A surface crowded with glutamates and lysines poses a chemical problem: its charges are comfortable in water, and a binder must compensate each one it buries. Here that surface is a largely helical patch on a bacterial (2Fe-2S) ferredoxin domain-containing protein, and the binder is an antibody Fv. Every structure and binding effect below comes from computation, not measurement.

Target sequence: MDKTKLQENAAKLGIGKYSRHVLLCTGLTCCTEKEGLEAWEELKKQIKEQGLTSGDNACYRTKVGCLRLCESGPIATVYPEGIWYASMTKENIGALVESHLVNGKPLEDLVITKNPLPRDQASSKES

Starting design: VH: QVQLVQSGAEVKKPGSSVKVSCKASGGSFTIYSYHWVRQAPGQGLEWIGRIFALYGDTNYNQKFKGRATITADKSTSTAYMELSSLRSEDTAVYYCARVDYSSGYLLGYWGQGTLVTVSS VL: QIQLTQSPSSLSASVGDRVTITCSASSSVAYIYWYQQKPGKAPKAWIYYAGSLQSGVPSRFSGSGSGTDYTLTISSLQPEDFATYYCQQNKRGLYTFGGGTKVEIK

Computed backbone of the complex, before any changes:
């Protein structure tokens, strides 16, 4: 393992300089292959179109195989706010990008639960 | 089926205000942006502004800042555009349109248009 | 902000002709959208993401381009293609339309 080279490559990808990370589950148990891939491609295009690939408010995105909530998919999470979304179809991804990623306001109608990091000591949502 | 139905034609005097409504049906109202676009006789399309209905977040064409106000009423699924200090050059057809997120930022659904005539 | 300049502003062509309309942005944009409008009607969504056709749009239409320069092409003009075509861009909720290109059938 060449640790220095990995660190250089990570810096080129902007790892360490983004403000949000979107993880989109496209696993076959939570949605159809078509639904998952369409949502993923739309997320990439809209992040690019909105200028969210670099700079202030940069949004990193990762396609994942499973977020362990394999129902009513695609499932997405957005960190650091820790917002967990159901039904992140291609169309709802558009609403997510406009509301949450551009304007900073979660798309509350599709929120399953919240687990912000670092944990908010004043407003735990566990109960 | 998504439909946008606008309020009827209006005749206004210079210096007054007009408020056009756009009632949406056939789908969710709150998770979409609604846009206002006008077209003066024989002219092209001119974007006025938009609103994201869930939170009421707005953006305006700089040309209309201070005169245009776009609002949304979630309980009636209706977007509004109010234009103040009207002049004769504000005579136009005013369209509302809803974004179609399945096609990016395309305005996929359009109302029938509302003619606003400003004359003395 | 971003200005879109369409060329030509109008044109006349015969049925069967290849027609090309251009849309130039004042600075680079990721994607351009196209609309068709017939007299007395609201605009219709036509092309999204620069080159993808809306459902129901005939295959003789195509869109292409990147950066600042985009085109809409009709490979074999038909009588029903008489209309005005508008390009549009969006950047962080701020929309801009081009001035339009009127296509007349000769």

Binder residues carry H: for the heavy chain or L: for the light chain, and target residues have no prefix. Numbering runs sequentially along each chain. Each variant is made from and compared with the incumbent, the best design so far.

## Variant 1: H:F52Y

Problem: In CDR-H2, the ring of H:F52 rests against E98 and S99. What happens when H:F52Y adds a hydroxyl?

Solution: The predicted effect is strongly negative, and the starting design stays. No reliable binding pose emerges, so we can only suspect that the ring's tip lacks room or a partner for a polar group.

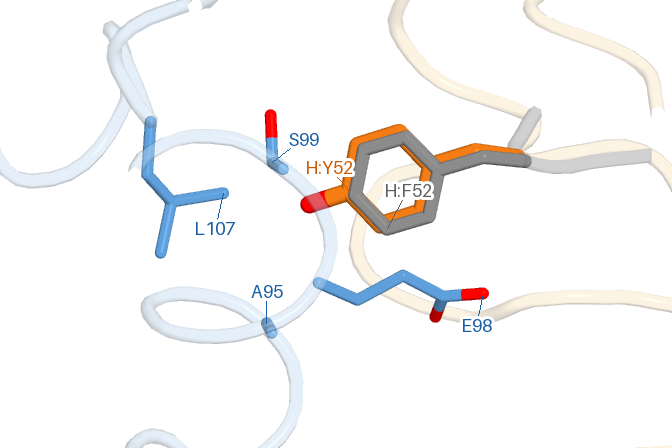
H:F52Y is shown near A95, E98, S99 and L107, with the old side chain gray, the new one orange and target residues blue. Only one of the repeated predictions is pictured each time, with dashes for its possible hydrogen bonds; the text follows the consensus of the predictions, so the two can differ.

## Variant 2: H:R98T

Problem: H:R98, at the base of CDR-H3, forms a salt bridge with E91. How does the short, neutral side chain of H:R98T fare?

Solution: The modelled interaction gets much weaker, and the complex cannot be placed with confidence. Threonine has neither the charge nor the reach for that bridge, and the arginine may also support the loop's shape.

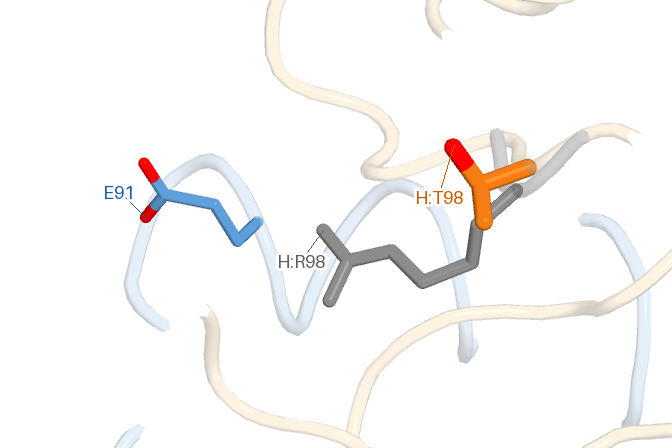
H:R98T is shown with the target's E91.

## Variant 3: L:Y31E

Problem: L:Y31 in CDR-L1 lies against K45 and E49. What does L:Y31E do beside these opposite charges?

Solution: It has a large negative predicted effect and leaves no dependable pose. Glutamate could attract K45, but losing the broad aromatic surface and approaching E49 with a like charge probably cost more.

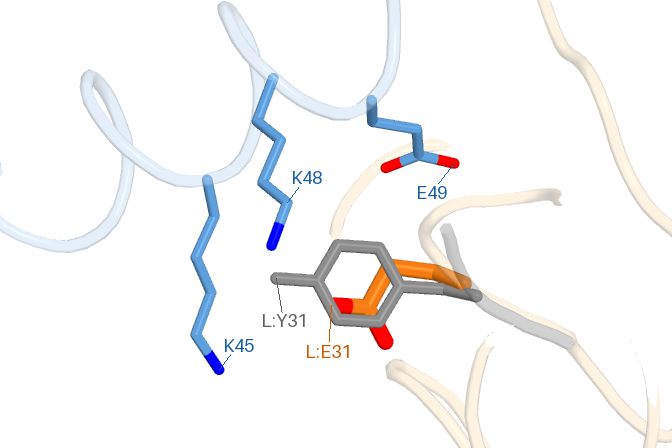
L:Y31E appears beside K45, K48 and E49.

## Variant 4: H:S102D

Problem: In CDR-H3, H:S102 hydrogen-bonds through its backbone to K90. What follows when H:S102D brings in an acid?

Solution: The modelled interaction gets weaker. The backbone bond survives, and H:Y105 gains contacts with G94 and E98, but the aspartate sits close to E91. Repulsion between the two carboxylates is the likely penalty.

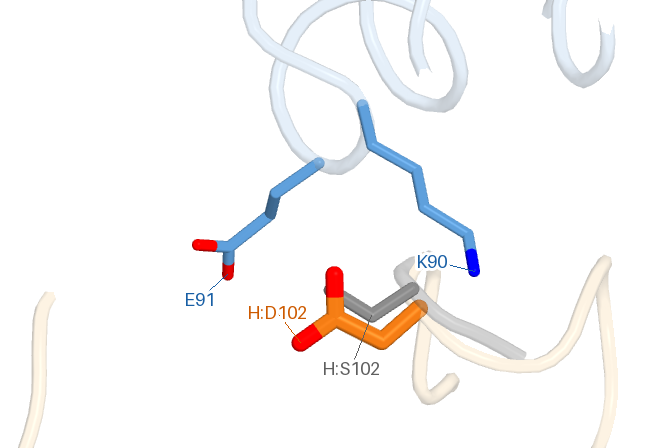
H:S102D is drawn with K90 and E91.

## Variant 5: H:S102P and L:R92H

Problem: H:S102P replaces the same K90-bonded serine, while L:R92H replaces a CDR-L3 arginine that hydrogen-bonds to Q50 and G51. What is their joint effect?

Solution: The predicted effect is about neutral, so the incumbent stays. Proline leans on E91, while histidine only brushes E49 and Q50. Elsewhere, H:Y32 and H:Y101 let go of E91, H:D57 reaches N103, and the H:Y101 backbone bonds to Q46. Gains and losses may cancel, but neither substitution can be judged alone.

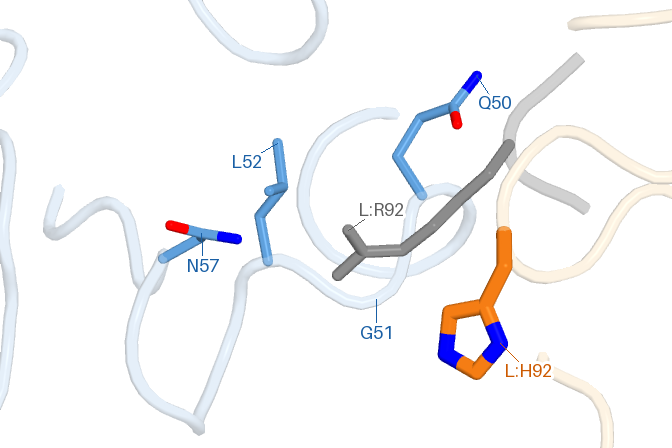
L:R92H is shown with Q50, G51, L52 and N57.

## Variant 6: H:R50W

Problem: H:R50 in CDR-H2 makes a salt bridge with E98. What comes of trading charge for a large ring in H:R50W?

Solution: A far weaker modelled interaction results, with no trustworthy pose. E98 also accepts hydrogen bonds from H:S33 and H:Y101, and a carboxylate so enclosed plausibly needs its countercharge. Tryptophan's bulk may add to the cost.

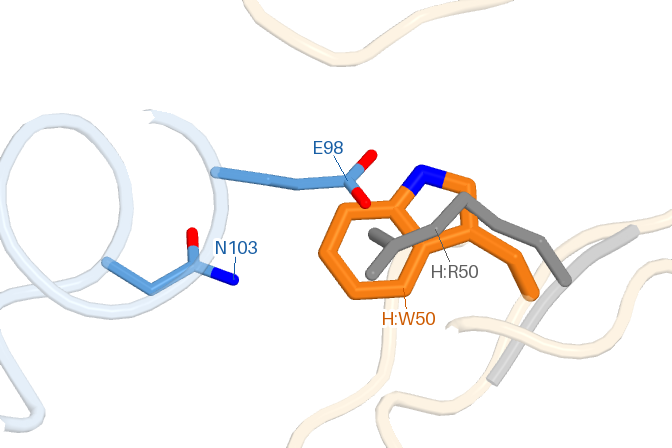
H:R50W appears with E98 and N103.

## Variant 7: H:T30D and L:Y49T

Problem: H:T30 in CDR-H1 grazes D109, and L:Y49 in CDR-L2 hydrogen-bonds to E42 while lying against E42 and K45. How do H:T30D and L:Y49T fare together?

Solution: Their predicted effect is strongly negative, and the binding geometry is uncertain. Aspartate may repel D109, and threonine is probably too short to replace the tyrosine's contacts. Either or both could be responsible.

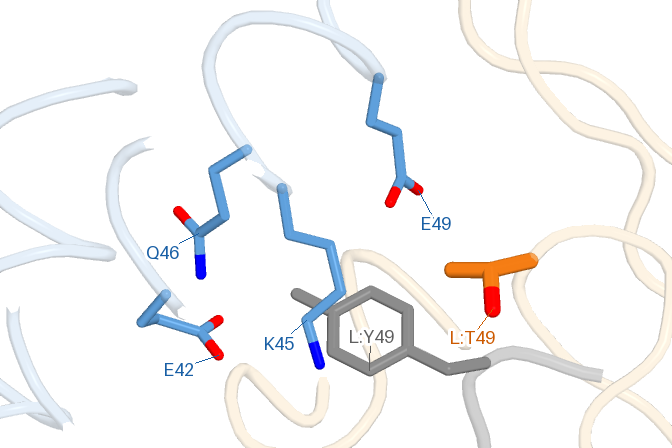
L:Y49T is drawn near E42, K45, Q46 and E49.

## Variant 8: H:Y32F and H:Y55R

Problem: H:Y32 in CDR-H1 touches and hydrogen-bonds to E91. H:Y55 in CDR-H2 covers K105 and P106 and bonds to the P106 backbone. What do H:Y32F and H:Y55R change?

Solution: The modelled interaction becomes much weaker, without a credible pose. Phenylalanine lacks the hydroxyl, and arginine replaces a ring with positive charge near K105. Both are plausible costs, and this variant cannot separate them.

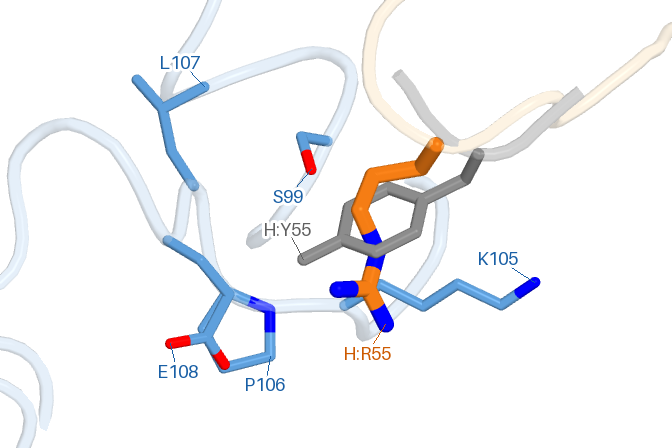
H:Y55R is shown by S99, K105, P106, L107 and E108.

## Variant 9: H:L54H

Problem: H:L54 in CDR-H2 makes only glancing contact with L107. Does the more polar H:L54H matter?

Solution: The predicted effect is negative, and the starting design remains the incumbent. Histidine skims D109, and H:Y55 no longer rests on P106, although the H:Y101 and H:G104 backbones gain bonds to Q46 and E42, respectively. Leucine may help seat the neighbouring tyrosine.

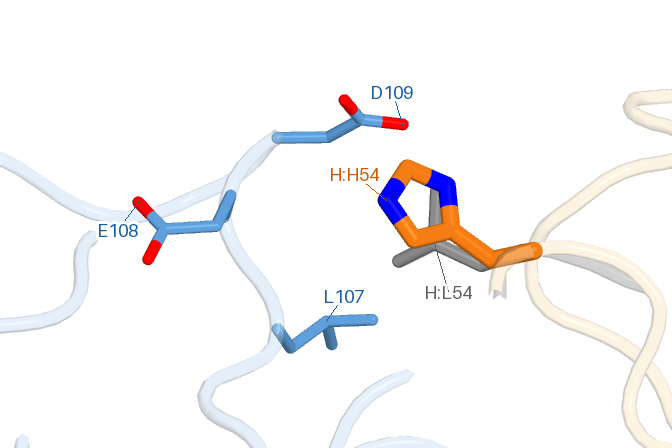
H:L54H appears with L107, E108 and D109.

## Variant 10: H:S102G

Problem: Return to H:S102 and its backbone bond to K90. What if H:S102G removes the side chain altogether?

Solution: The modelled interaction gets stronger, and this variant becomes the incumbent. Glycine only brushes E42, Q46, K90 and E91, but the H:G104 backbone now bonds to E42 and H:D57 meets N103. H:Y32 loses E91, and H:F52 loses E98. Glycine's small size and flexibility may let the loop settle better, since both gained contacts also occur in variants that bring no improvement.

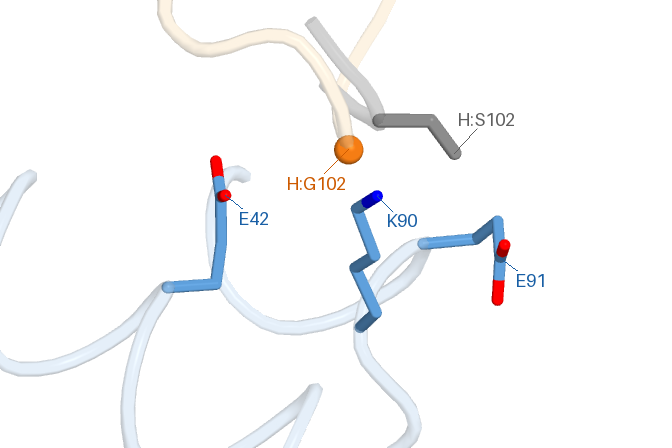
H:S102G is drawn with E42, K90 and E91.

## Variant 11: H:G104S

Problem: H:G104 in CDR-H3 now bonds to E42 through its backbone. What happens when H:G104S adds a small side chain?

Solution: The predicted effect is large and negative, and no pose is reliable. This position may need a backbone conformation that favors glycine, or may simply have no spare room.

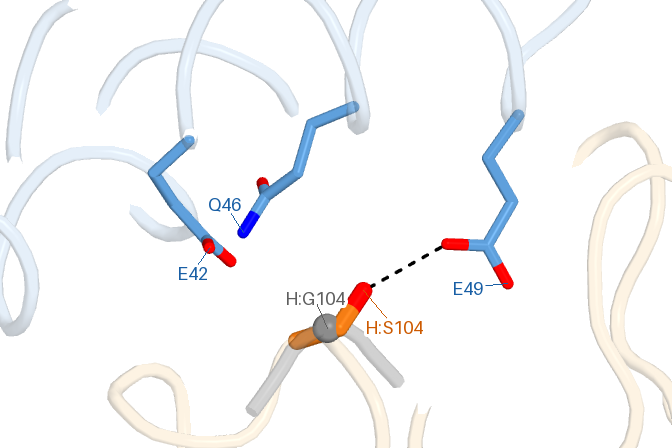
H:G104S is shown near E42, Q46 and E49.

## Variant 12: H:Y34F and H:S103R

Problem: H:Y34 in CDR-H1 has no consistent target contact, and H:S103 in CDR-H3 just reaches E42. What should we expect from H:Y34F with H:S103R?

Solution: The predicted effect is positive, and both substitutions join the incumbent. The contacts do not explain why: phenylalanine remains unengaged, arginine only grazes E42, and H:D57 loses N103. Longer-range attraction to the acidic surface or better packing within the antibody is possible, but neither substitution earns separate credit.

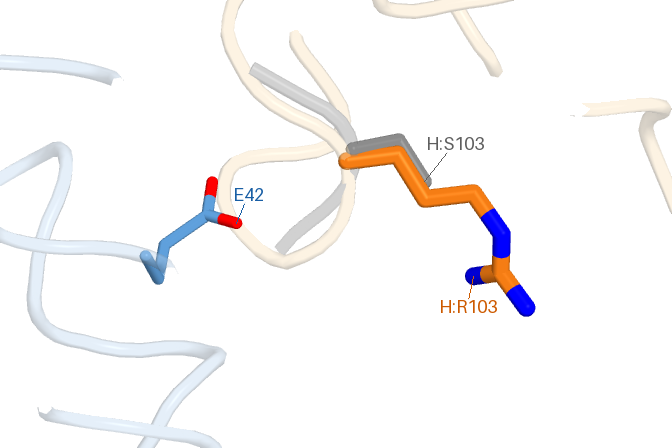
H:S103R appears with the target's E42.

## Variant 13: H:G102Y

Problem: H:G102 lightly touches E42, K90 and E91. How does an aromatic ring fare here in H:G102Y?

Solution: The modelled interaction gets far weaker, so glycine stays. Tyrosine lies against K90, H:Y32 regains E91 and H:F52 meets L107, yet H:Y105 and L:R92 each lose a hydrogen bond to Q50. The bulk probably shifts the loop, buying local contact at the expense of the wider fit.

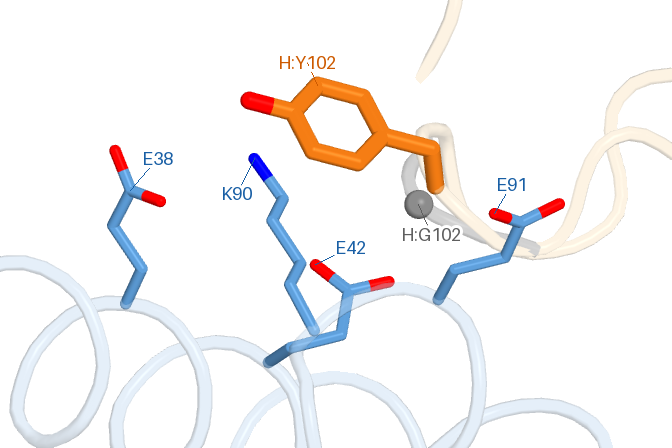
H:G102Y is drawn among E38, E42, K90 and E91.

## Variant 14: H:L54I

Problem: In the incumbent, H:L54 skims L107, E108 and D109. What does moving its branch point with H:L54I do?

Solution: A negative predicted effect follows. Isoleucine keeps those faint contacts and adds one with S99, so the contacts offer little explanation. Branching next to the backbone may suit this loop less well.

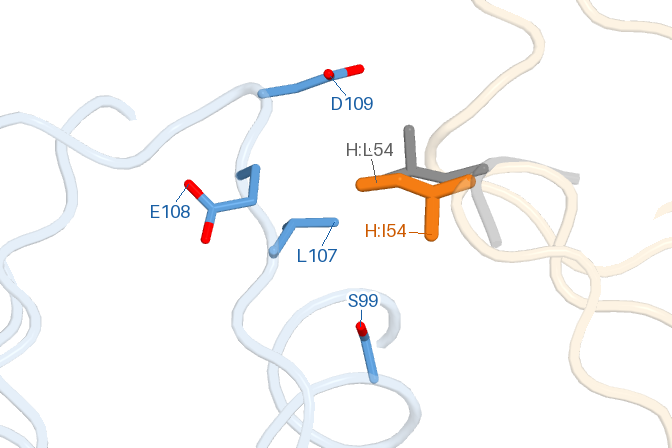
H:L54I is shown with S99, L107, E108 and D109.

## Variant 15: H:L54N and L:K91S

Problem: H:L54N replaces that same lightly engaged leucine, and L:K91S shortens a CDR-L3 lysine that grazes Q50. How do two small polar residues compare with the originals?

Solution: The modelled interaction is weaker, and neither is kept. Asparagine brushes L107 and D109, while serine has no lasting target contact. A preference for leucine's shape would fit all three substitutions at H:L54, though the lysine's loss may contribute here.

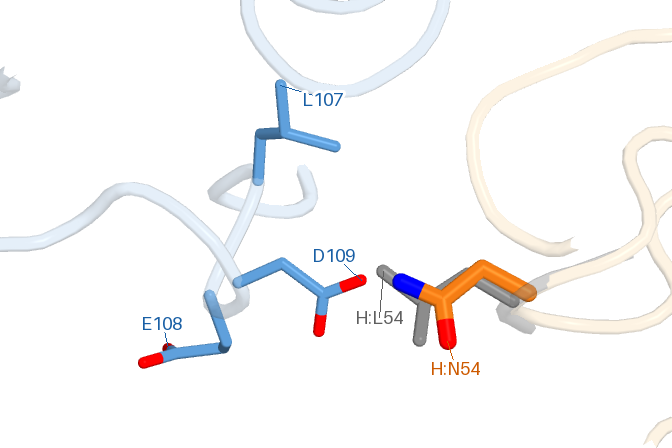
H:L54N appears beside L107, E108 and D109.

## Variant 16: L:N90Q

Problem: L:N90 in CDR-L3 is only marginally in contact with E49 and Q50. What does one extra methylene in L:N90Q change?

Solution: The modelled interaction gets stronger, giving a new incumbent. Glutamine hydrogen-bonds to Q50, and the adjacent L:K91 now settles against Q50 too. The extra length likely brings the amide within bonding distance.

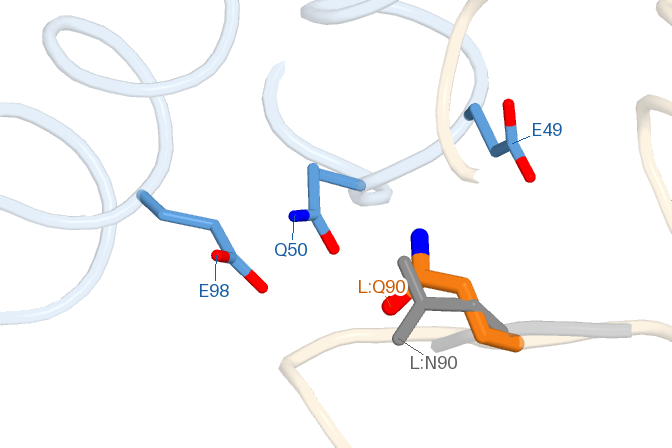
L:N90Q is drawn with E49, Q50 and E98.

## Variant 17: L:K91L

Problem: L:K91 now rests against Q50. What happens when L:K91L removes its charge?

Solution: The modelled interaction is essentially unchanged, and the incumbent keeps its lysine. Leucine also lies against Q50, suggesting that this contact depends on hydrocarbon surface more than charge. H:F52 loses A95 and H:Y105 loses E98, with no evident net cost.

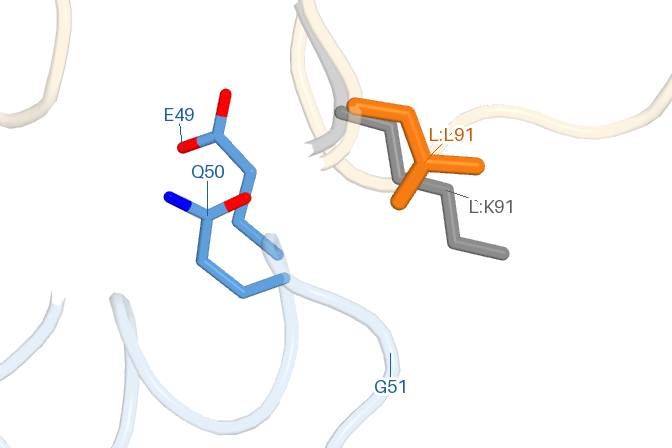
L:K91L is shown near E49, Q50 and G51.

## What the predictions favor

The best design is variant 16, which carries H:Y34F, H:S102G, H:S103R and L:N90Q. Its modelled interaction is far stronger than the starting design's, and its interface is predicted with confidence.

Final design: VH: QVQLVQSGAEVKKPGSSVKVSCKASGGSFTIYSFHWVRQAPGQGLEWIGRIFALYGDTNYNQKFKGRATITADKSTSTAYMELSSLRSEDTAVYYCARVDYGRGYLLGYWGQGTLVTVSS VL: QIQLTQSPSSLSASVGDRVTITCSASSSVAYIYWYQQKPGKAPKAWIYYAGSLQSGVPSRFSGSGSGTDYTLTISSLQPEDFATYYCQQQKRGLYTFGGGTKVEIK

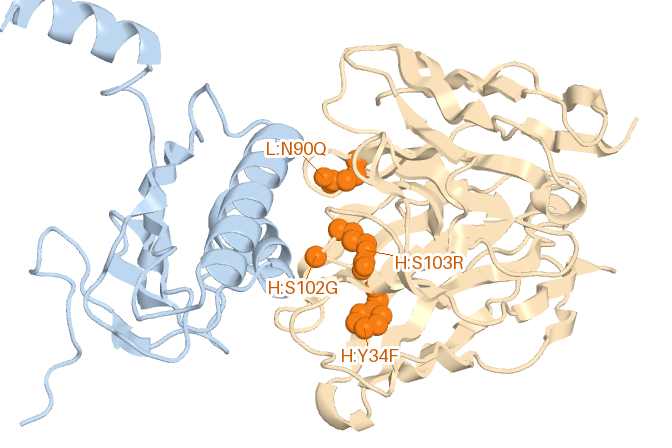
The whole final complex shows the target in pale blue, the binder in pale orange and the side chains that differ from the start as orange spheres.

The predictions favor matched partners for the target's polar groups. E98 takes an arginine at H:R50 and hydrogen bonds from H:S33 and H:Y101, while K105 pairs with H:D57. Q50 bonds with H:Y105, L:R92 and the longer amide of L:Q90. Arginine is also favored over threonine at H:R98, although its initial bridge to E91 is not among the final contacts.

Aromatic rings supply much of the packing. L:Y31, L:Y33, L:Y49 and H:Y105 cover the helical stretch from E42 to Q50, H:Y55 covers K105 and P106, and H:F52 is preferred without a hydroxyl. Among the residues tried, the predictions favor glycine at H:G102 and H:G104, leucine at H:L54, and H:F34 with H:R103 as a pair. L:K91 tolerates leucine.

The predictions disfavor acids beside the target's carboxylates, removal of the salt-bridging arginines, replacement of the packing tyrosines with short or charged residues, and a bulky ring at H:G102. New contacts alone do not ensure a stronger modelled interaction, so each substitution must be judged by its effect across the whole interface.